# Tuning a minibinder against a Thermoplasma FeS cluster biogenesis domain-containing protein

The target, an FeS cluster biogenesis domain-containing protein from Thermoplasma: MSSMSWIEVRVGSGNIMVDEDLVSEVRNQYIVLRTRMENGPCQDGMCQIIRQLDVSIEDQASDGMLFFGDQDIRIAMDGQTYRSINKGREIVKIRRGRSGLQVSGFTYVT

The starting minibinder, 65 residues long: SIYDFTLRIPKGADPEAIIAKVANEMFDSKKQKERAFQIMLKRYEEVKDKPGGEFAHIEFDLDNQ

A model of the two together, with the target as the first chain:
């Protein structure tokens, strides 16, 4: 059982916690966060809209992205994702999953 | 509310288009979008010609009265 160590990256008025084990994996790259909209359960012609956060490792970030962190952990996201993270009630956490990076602490139902 | 981030505007890009896109993404209010646009543009203009100038650190508070 591992003892988790987190790197805290300030994002506006909130923070994103990144598993320290990721530093070597994402060296010279960006952790890119994007908001994905999905339809949730539908009933009587009305569907919930669920916002989820996708995470990827990329060599470059697109024009118009916002940047956070330092040389150890670099995070990029668009303004809509920034806004959503700062509205969130839970701390966003990023770690290595089985098939890619995983993010927790972010699901928003409208 | 205080907004604090770094924006990348690469050489050859249209800075006003990028800044407008960011403002539209971050705010719903026309007044807030216009205010944020002017602040970001001013900060970009202050740094564009300096070393590292394609990265503009931007900090502002739209609720200040």

The site on the target included a loop (Ala61 to Asp63), a strand (Gly64 to Phe68) and a helix carrying Gly79, Gln80, Tyr82 and Arg83. The binder's first strand ran along the target strand, its Thr6 forming a backbone hydrogen bond with the target's Phe67. Binder residues Glu25 and Met26, in the first helix, faced the target helix.

Each step made one mutation in the current lead, the best design up to that point. All structures and binding effects described here were computed, and however plausible they seem, none was measured.

## Where the helices meet

Think of the first step, E25Q, as a neutral mutation for predicted binding. Glu25 had hydrogen-bonded to the backbone of the target's Gly79 and rested against Gly79 and Gln80, with its negative charge near the target's Asp78. Glutamine removed that like-charge pairing and kept the hydrogen bond, but lost the Gln80 contact. Any gain and loss may have cancelled, and the starting design remained the lead.

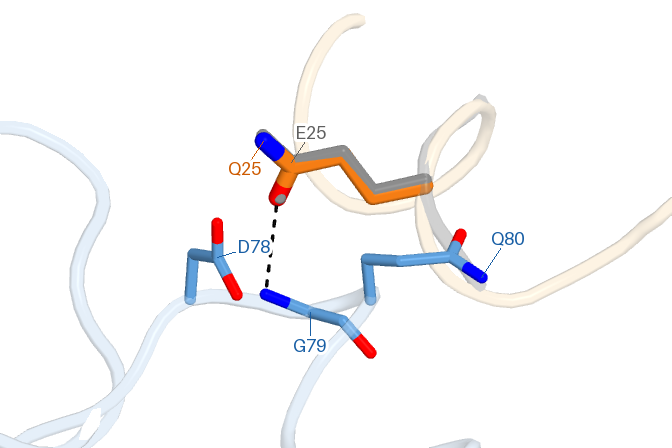
E25Q near the target's Asp78, Gly79 and Gln80, with the old side chain in gray, the new one in orange and target residues in blue. Dashes in these pictures mark polar contacts in a single prediction; only those that persist from model to model count as bonds in the text.

When M26D was introduced, predicted binding weakened sharply. Met26 had lain against the target's Gly79 and Tyr82, whereas the aspartate variant could not be placed reliably on the target. A short, charged side chain is probably a poor substitute for a flexible, nonpolar one against an aromatic ring.

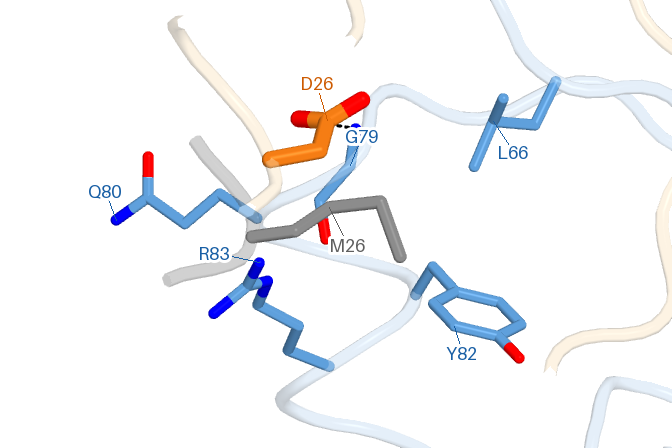
M26D with the target's Leu66, Gly79, Gln80, Tyr82 and Arg83.

## Around the paired strands

In the R8F variant, the binder's modelled hold on the target was stronger. Arg8, in the first strand, had formed a salt bridge with the target's Asp63 and touched Phe67. Phenylalanine gave up the bridge but spread across the target's Ala61, Ser62, Asp63 and Phe67, while its backbone hydrogen-bonded to those of Gly64 and Met65.

Elsewhere, the binder's Ile18 reached the target's Asp63 and the binder's Phe55 reached Ala61. The ring seems to have seated the strand more closely, which was worth more than the charge pair. This variant became the current lead.

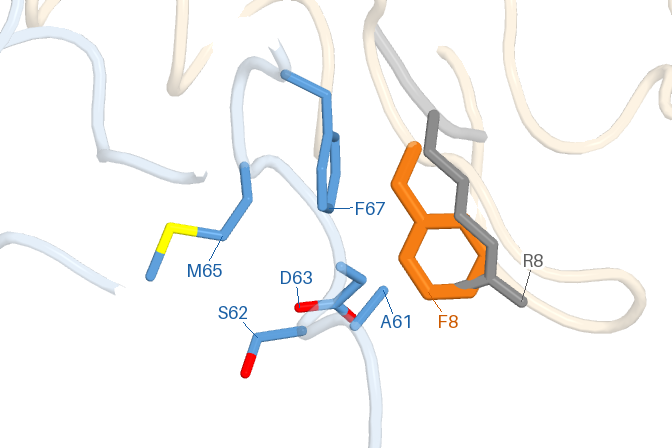
R8F with the target's Ala61, Ser62, Asp63, Met65 and Phe67.

F55L, in the binder's second strand, amounted to a predicted downgrade. Phe55 had touched both Ala61 and Phe67 of the target, but leucine reached only Phe67. Though still hydrophobic, the smaller side chain probably covered this surface less well than a flat ring. The lead kept Phe55.

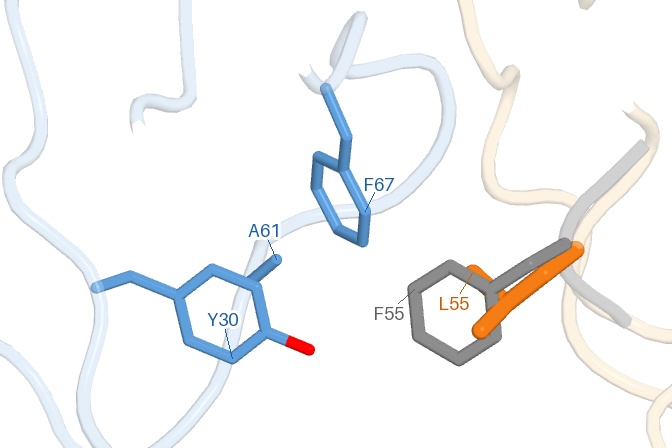
F55L with the target's Tyr30, Ala61 and Phe67.

With I2F introduced, binding was expected to stay about the same. Ile2, near the start of the first strand, only grazed the target's Tyr82, and phenylalanine did no more. The extra hydrophobic surface apparently had little to meet, and the mutation was not kept.

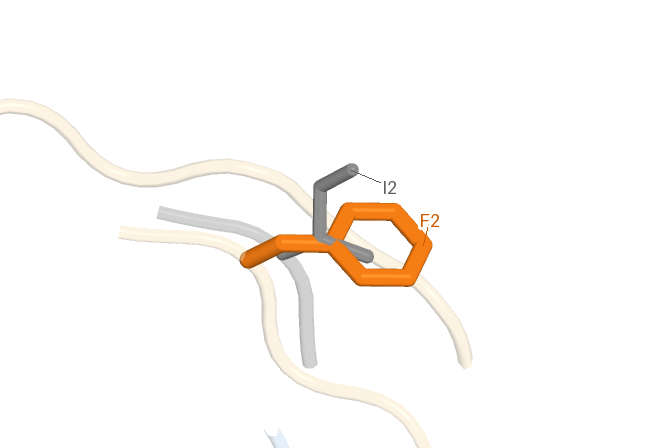
I2F, with no target residue near enough to be drawn.

In the Y3L variant, the computed hold was essentially unchanged. Leucine rested on the target's Tyr82 as the binder's Tyr3 had, suggesting that this contact did not require a ring.

Other contacts shifted. The binder's Glu25 gained a backbone hydrogen bond to the target's Arg83 and moved clear of Asp78, binder Met26 met target Leu66, and binder Asp28 paired with target Lys87. The binder's Ile18 lost the target's Asp63. With no net benefit, Tyr3 stayed.

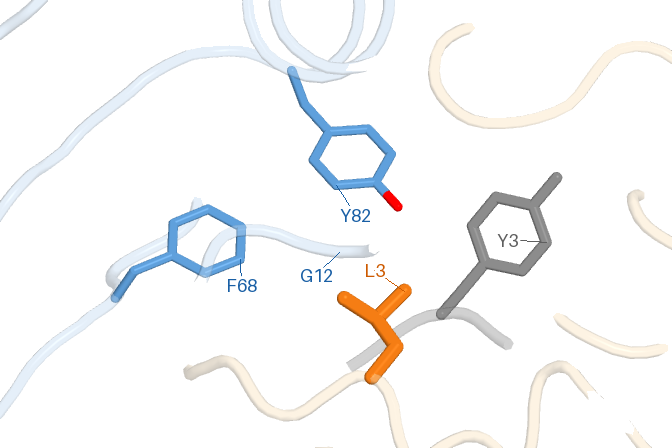
Y3L with the target's Gly12, Phe68 and Tyr82.

Y3K, at the same position, was a large downgrade to predicted binding. Lysine scarcely reached the target's Tyr82, and the binder's Phe8 and Ile18 both lost the target's Asp63. The Leu66 and Lys87 contacts seen with Y3L reappeared, and Glu25 again left Asp78, without compensating. Taken together, the two variants suggested that position 3 needed nonpolar bulk against Tyr82.

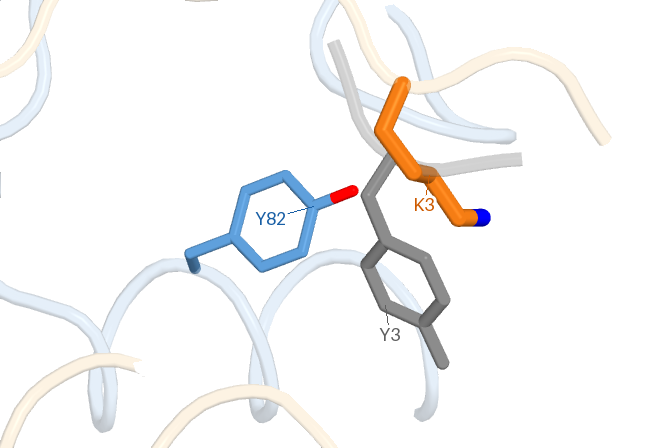
Y3K beside the target's Tyr82.

## The first helix and the loop beyond it

When D28L was introduced into the loop, predicted binding stayed about the same. Asp28 had formed a salt bridge with the target's Arg83. Leucine leaned on that arginine instead, and the binder's Glu25 gained a backbone hydrogen bond to it. Arginine offers a nonpolar stem as well as a charged tip, which may explain why either partner served. The lead did not change.

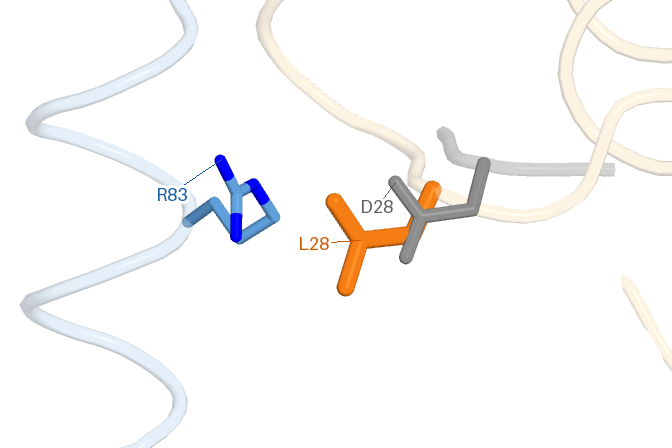
D28L beside the target's Arg83.

In the I18K variant, the modelled hold was weaker. Ile18, in the first helix, had touched the target's Asp63, and lysine kept that contact while adding a salt bridge. The contacts alone did not explain the decline. Isoleucine may have supported the binder's own core, or the cost of stripping water from the charges may have outweighed their attraction.

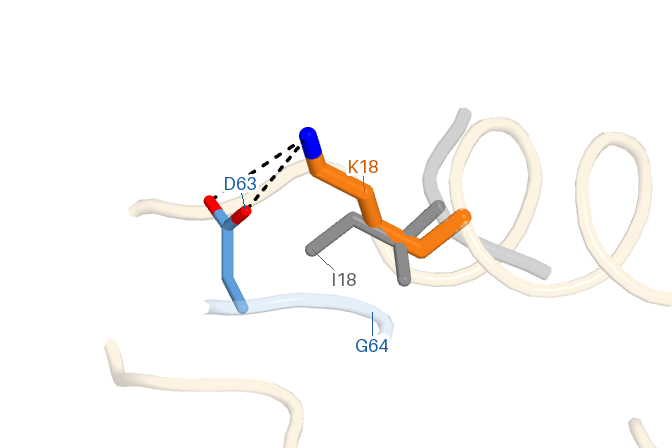
I18K with the target's Asp63 and Gly64.

Think of E25S as a downgrade to predicted binding. Serine still touched the target's Gly79 and removed the like charge near Asp78, but it lost the hydrogen bond to the Gly79 backbone. Glutamine had kept that bond at no overall cost, so serine was probably too short.

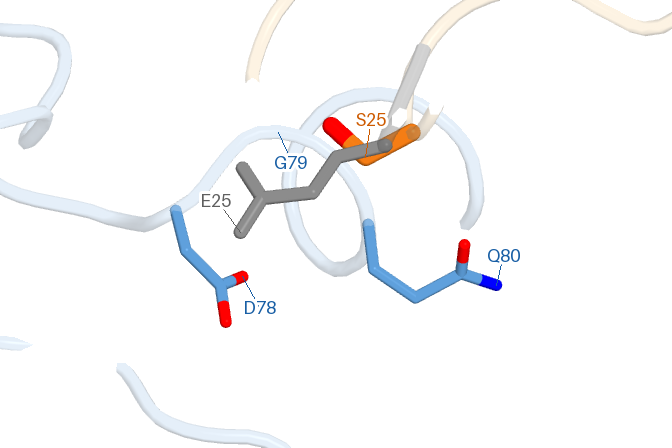
E25S with the target's Asp78, Gly79 and Gln80.

Once E25Y was introduced, binding was predicted to weaken greatly. Glutamate had fitted against the target's Gly79, but the tyrosine variant had no dependable bound arrangement from which to read contacts. A large, rigid ring may not have fitted where the helices approached each other.

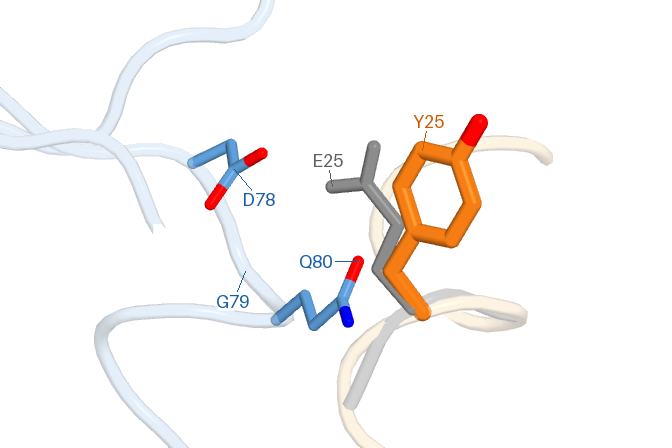
E25Y, laid onto the earlier design's pose, with the target's Asp78, Gly79 and Gln80.

## The second strand and the helix face

In the F55Y variant, the predicted hold was weaker. Tyrosine stayed on the target's Phe67 and gained a hydrogen bond to its Tyr30, but lost Ala61, while the binder's Phe8 lost the target's Asp63. Accommodating the hydroxyl may have displaced the ring. As with leucine, the fit seemed poorer than phenylalanine's, and Phe55 was retained.

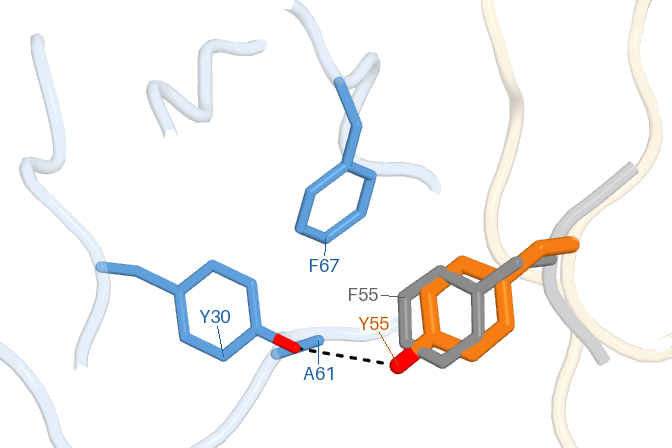
F55Y with the target's Tyr30, Ala61 and Phe67.

E25G counted as a downgrade to computed binding. Without a side chain, position 25 lost its hydrogen bond to the target's Gly79 and only brushed Gly79, Gln80 and Arg83. Glycine also tends to destabilize helices. As with serine, relief from the nearby Asp78 charge apparently could not repay the lost bond.

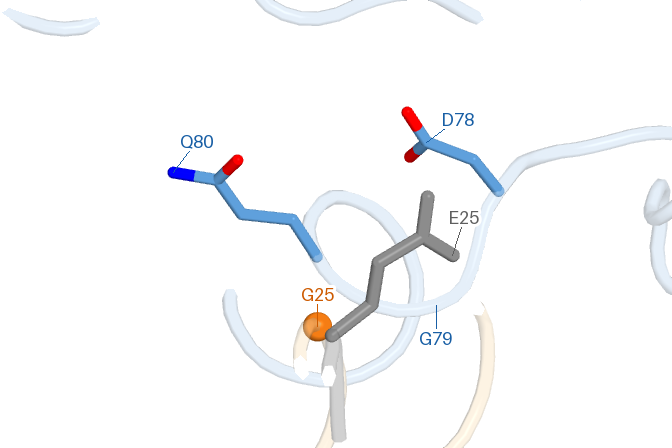
E25G with the target's Asp78, Gly79 and Gln80.

When M26D was introduced again, now into the lead carrying Phe8, predicted binding once more fell steeply. Methionine's contacts with the target's Gly79 and Tyr82 gave way to a complex that could not be modelled with confidence. The added strand contacts evidently could not offset a carboxylate in this largely nonpolar spot.

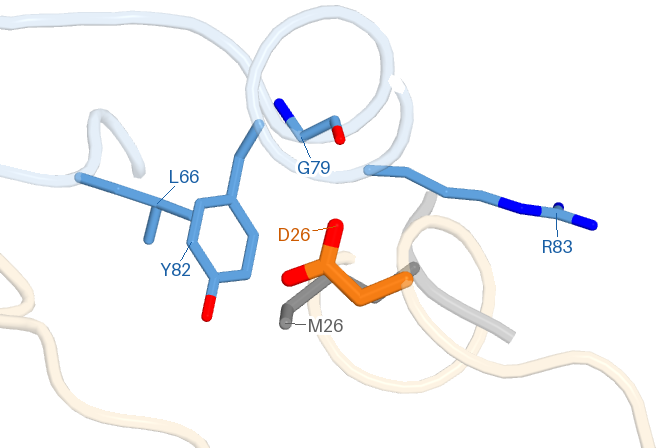
M26D with the target's Leu66, Gly79, Tyr82 and Arg83.

## The first strand and the binder's loops

In the T6E variant, the binder's predicted hold was stronger. Thr6 had both touched the target's Phe67 and hydrogen-bonded to its backbone. Glutamate kept only the backbone bond, and the binder's Phe8 lost the target's Asp63, so the contacts did not account for the gain. Attraction to the target's nearby Arg74 may have helped, although no salt bridge was evident at this step. The current lead now carried R8F/T6E.

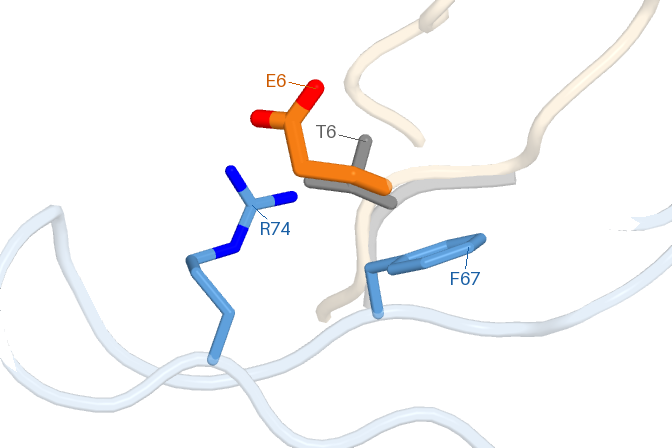
T6E with the target's Phe67 and Arg74.

Think of D28E as neutral for modelled binding. The longer acid traded aspartate's salt bridge with the target's Arg83 for one with Lys87, while still resting on Arg83. The binder's Met26 also reached the target's Leu66. Like D28L, this suggested a tolerant position, and Asp28 remained.

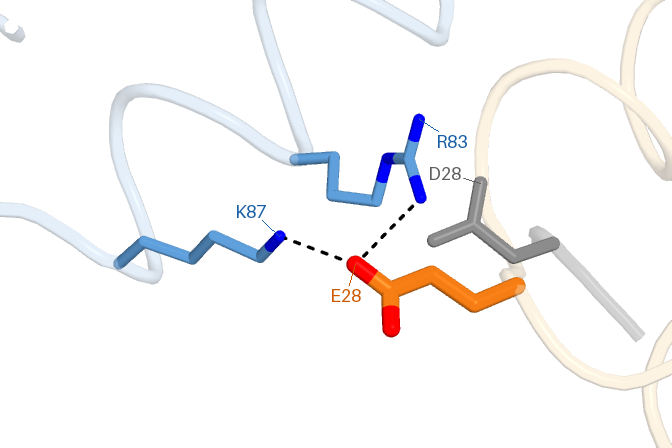
D28E with the target's Arg83 and Lys87.

With F8D introduced, binding was expected to weaken drastically. Phe8 had covered the target's Ala61, Ser62 and Phe67 and made backbone bonds to Gly64 and Met65. With aspartate, no reliable binding position emerged. Losing the ring while placing a negative charge near the target's Asp63 probably undermined this part of the interface.

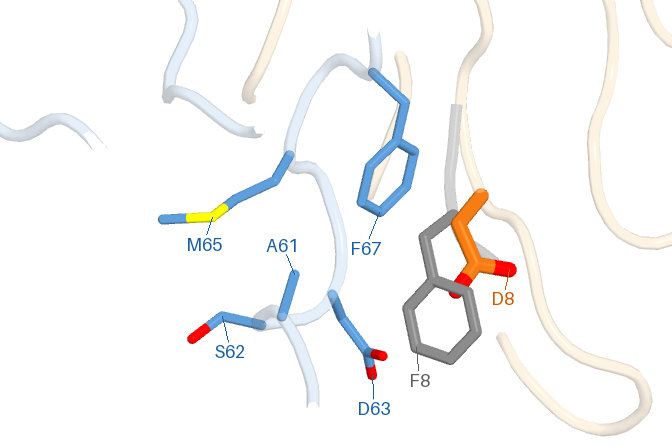
F8D with the target's Ala61, Ser62, Asp63, Met65 and Phe67.

In the P51K variant, the computed hold was about the same. Neither proline nor lysine at this loop position made lasting contact with the target. The binder's Met26 gained the target's Leu66 and its Asp28 paired with the target's Lys87, but these distant changes brought no clear benefit, and the lead stood.

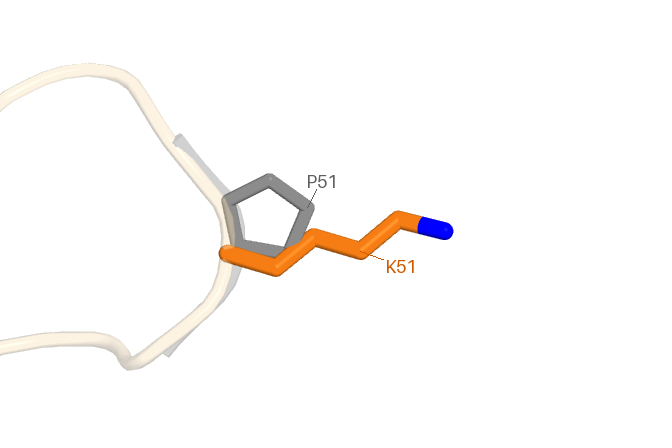
P51K, with no target residue near enough to be drawn.

P10G, in the loop after the first strand, was an upgrade to predicted binding. Pro10 had rested against the target's Asp63, whereas glycine made a backbone hydrogen bond to it. Glycine has the backbone NH that proline lacks and can adopt more conformations, either of which could have enabled the bond. The binder's Phe8 also regained the target's Asp63, and its Met26 reached the target's Leu66. This mutation was carried forward.

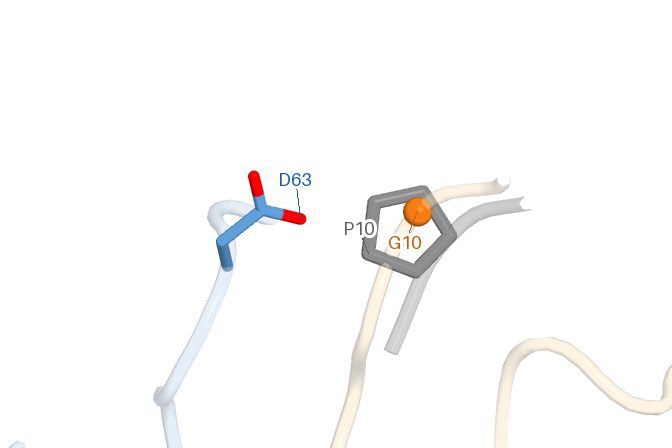
P10G beside the target's Asp63.

## The interface as a whole

The best design overall carried T6E/R8F/P10G: SIYDFELFIGKGADPEAIIAKVANEMFDSKKQKERAFQIMLKRYEEVKDKPGGEFAHIEFDLDNQ

It was predicted to bind far better than the starting design, with a confidently modelled interface in which the binder's Glu6 now formed a salt bridge with the target's Arg74.

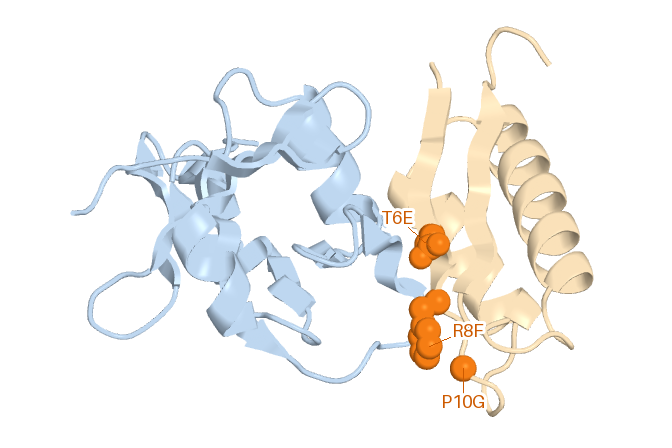
The final complex, with the target in pale blue, the binder in pale orange and side chains that differ from the start as orange spheres.

The predictions favored a binder strand paired with the target's backbone at Gly64, Met65 and Phe67. Along it, they favored glutamate at position 6 near the target's Arg74, phenylalanine at 8 across the target's Ala61 to Asp63 loop and Phe67, and glycine at 10 for a backbone bond to Asp63. At binder position 55, phenylalanine suited the Phe67 surface better than leucine or tyrosine. The binder's Phe5, Leu7 and Val22 also touched the target strand, but were never varied.

Against the target helix, the predictions favored nonpolar bulk on Tyr82, from tyrosine or leucine at binder position 3 and methionine at 26. Position 25 was best served by glutamate or glutamine, able to hydrogen-bond to the target's Gly79 backbone. Positions 2, 28 and 51 tolerated the changes tried.

The choices to avoid were lysine at binder positions 3 and 18, aspartate at 8 and 26, and very small or bulky residues at 25. On this target, an added salt bridge or hydrogen bond did not guarantee a predicted gain, and close packing with backbone pairing seemed the better guide.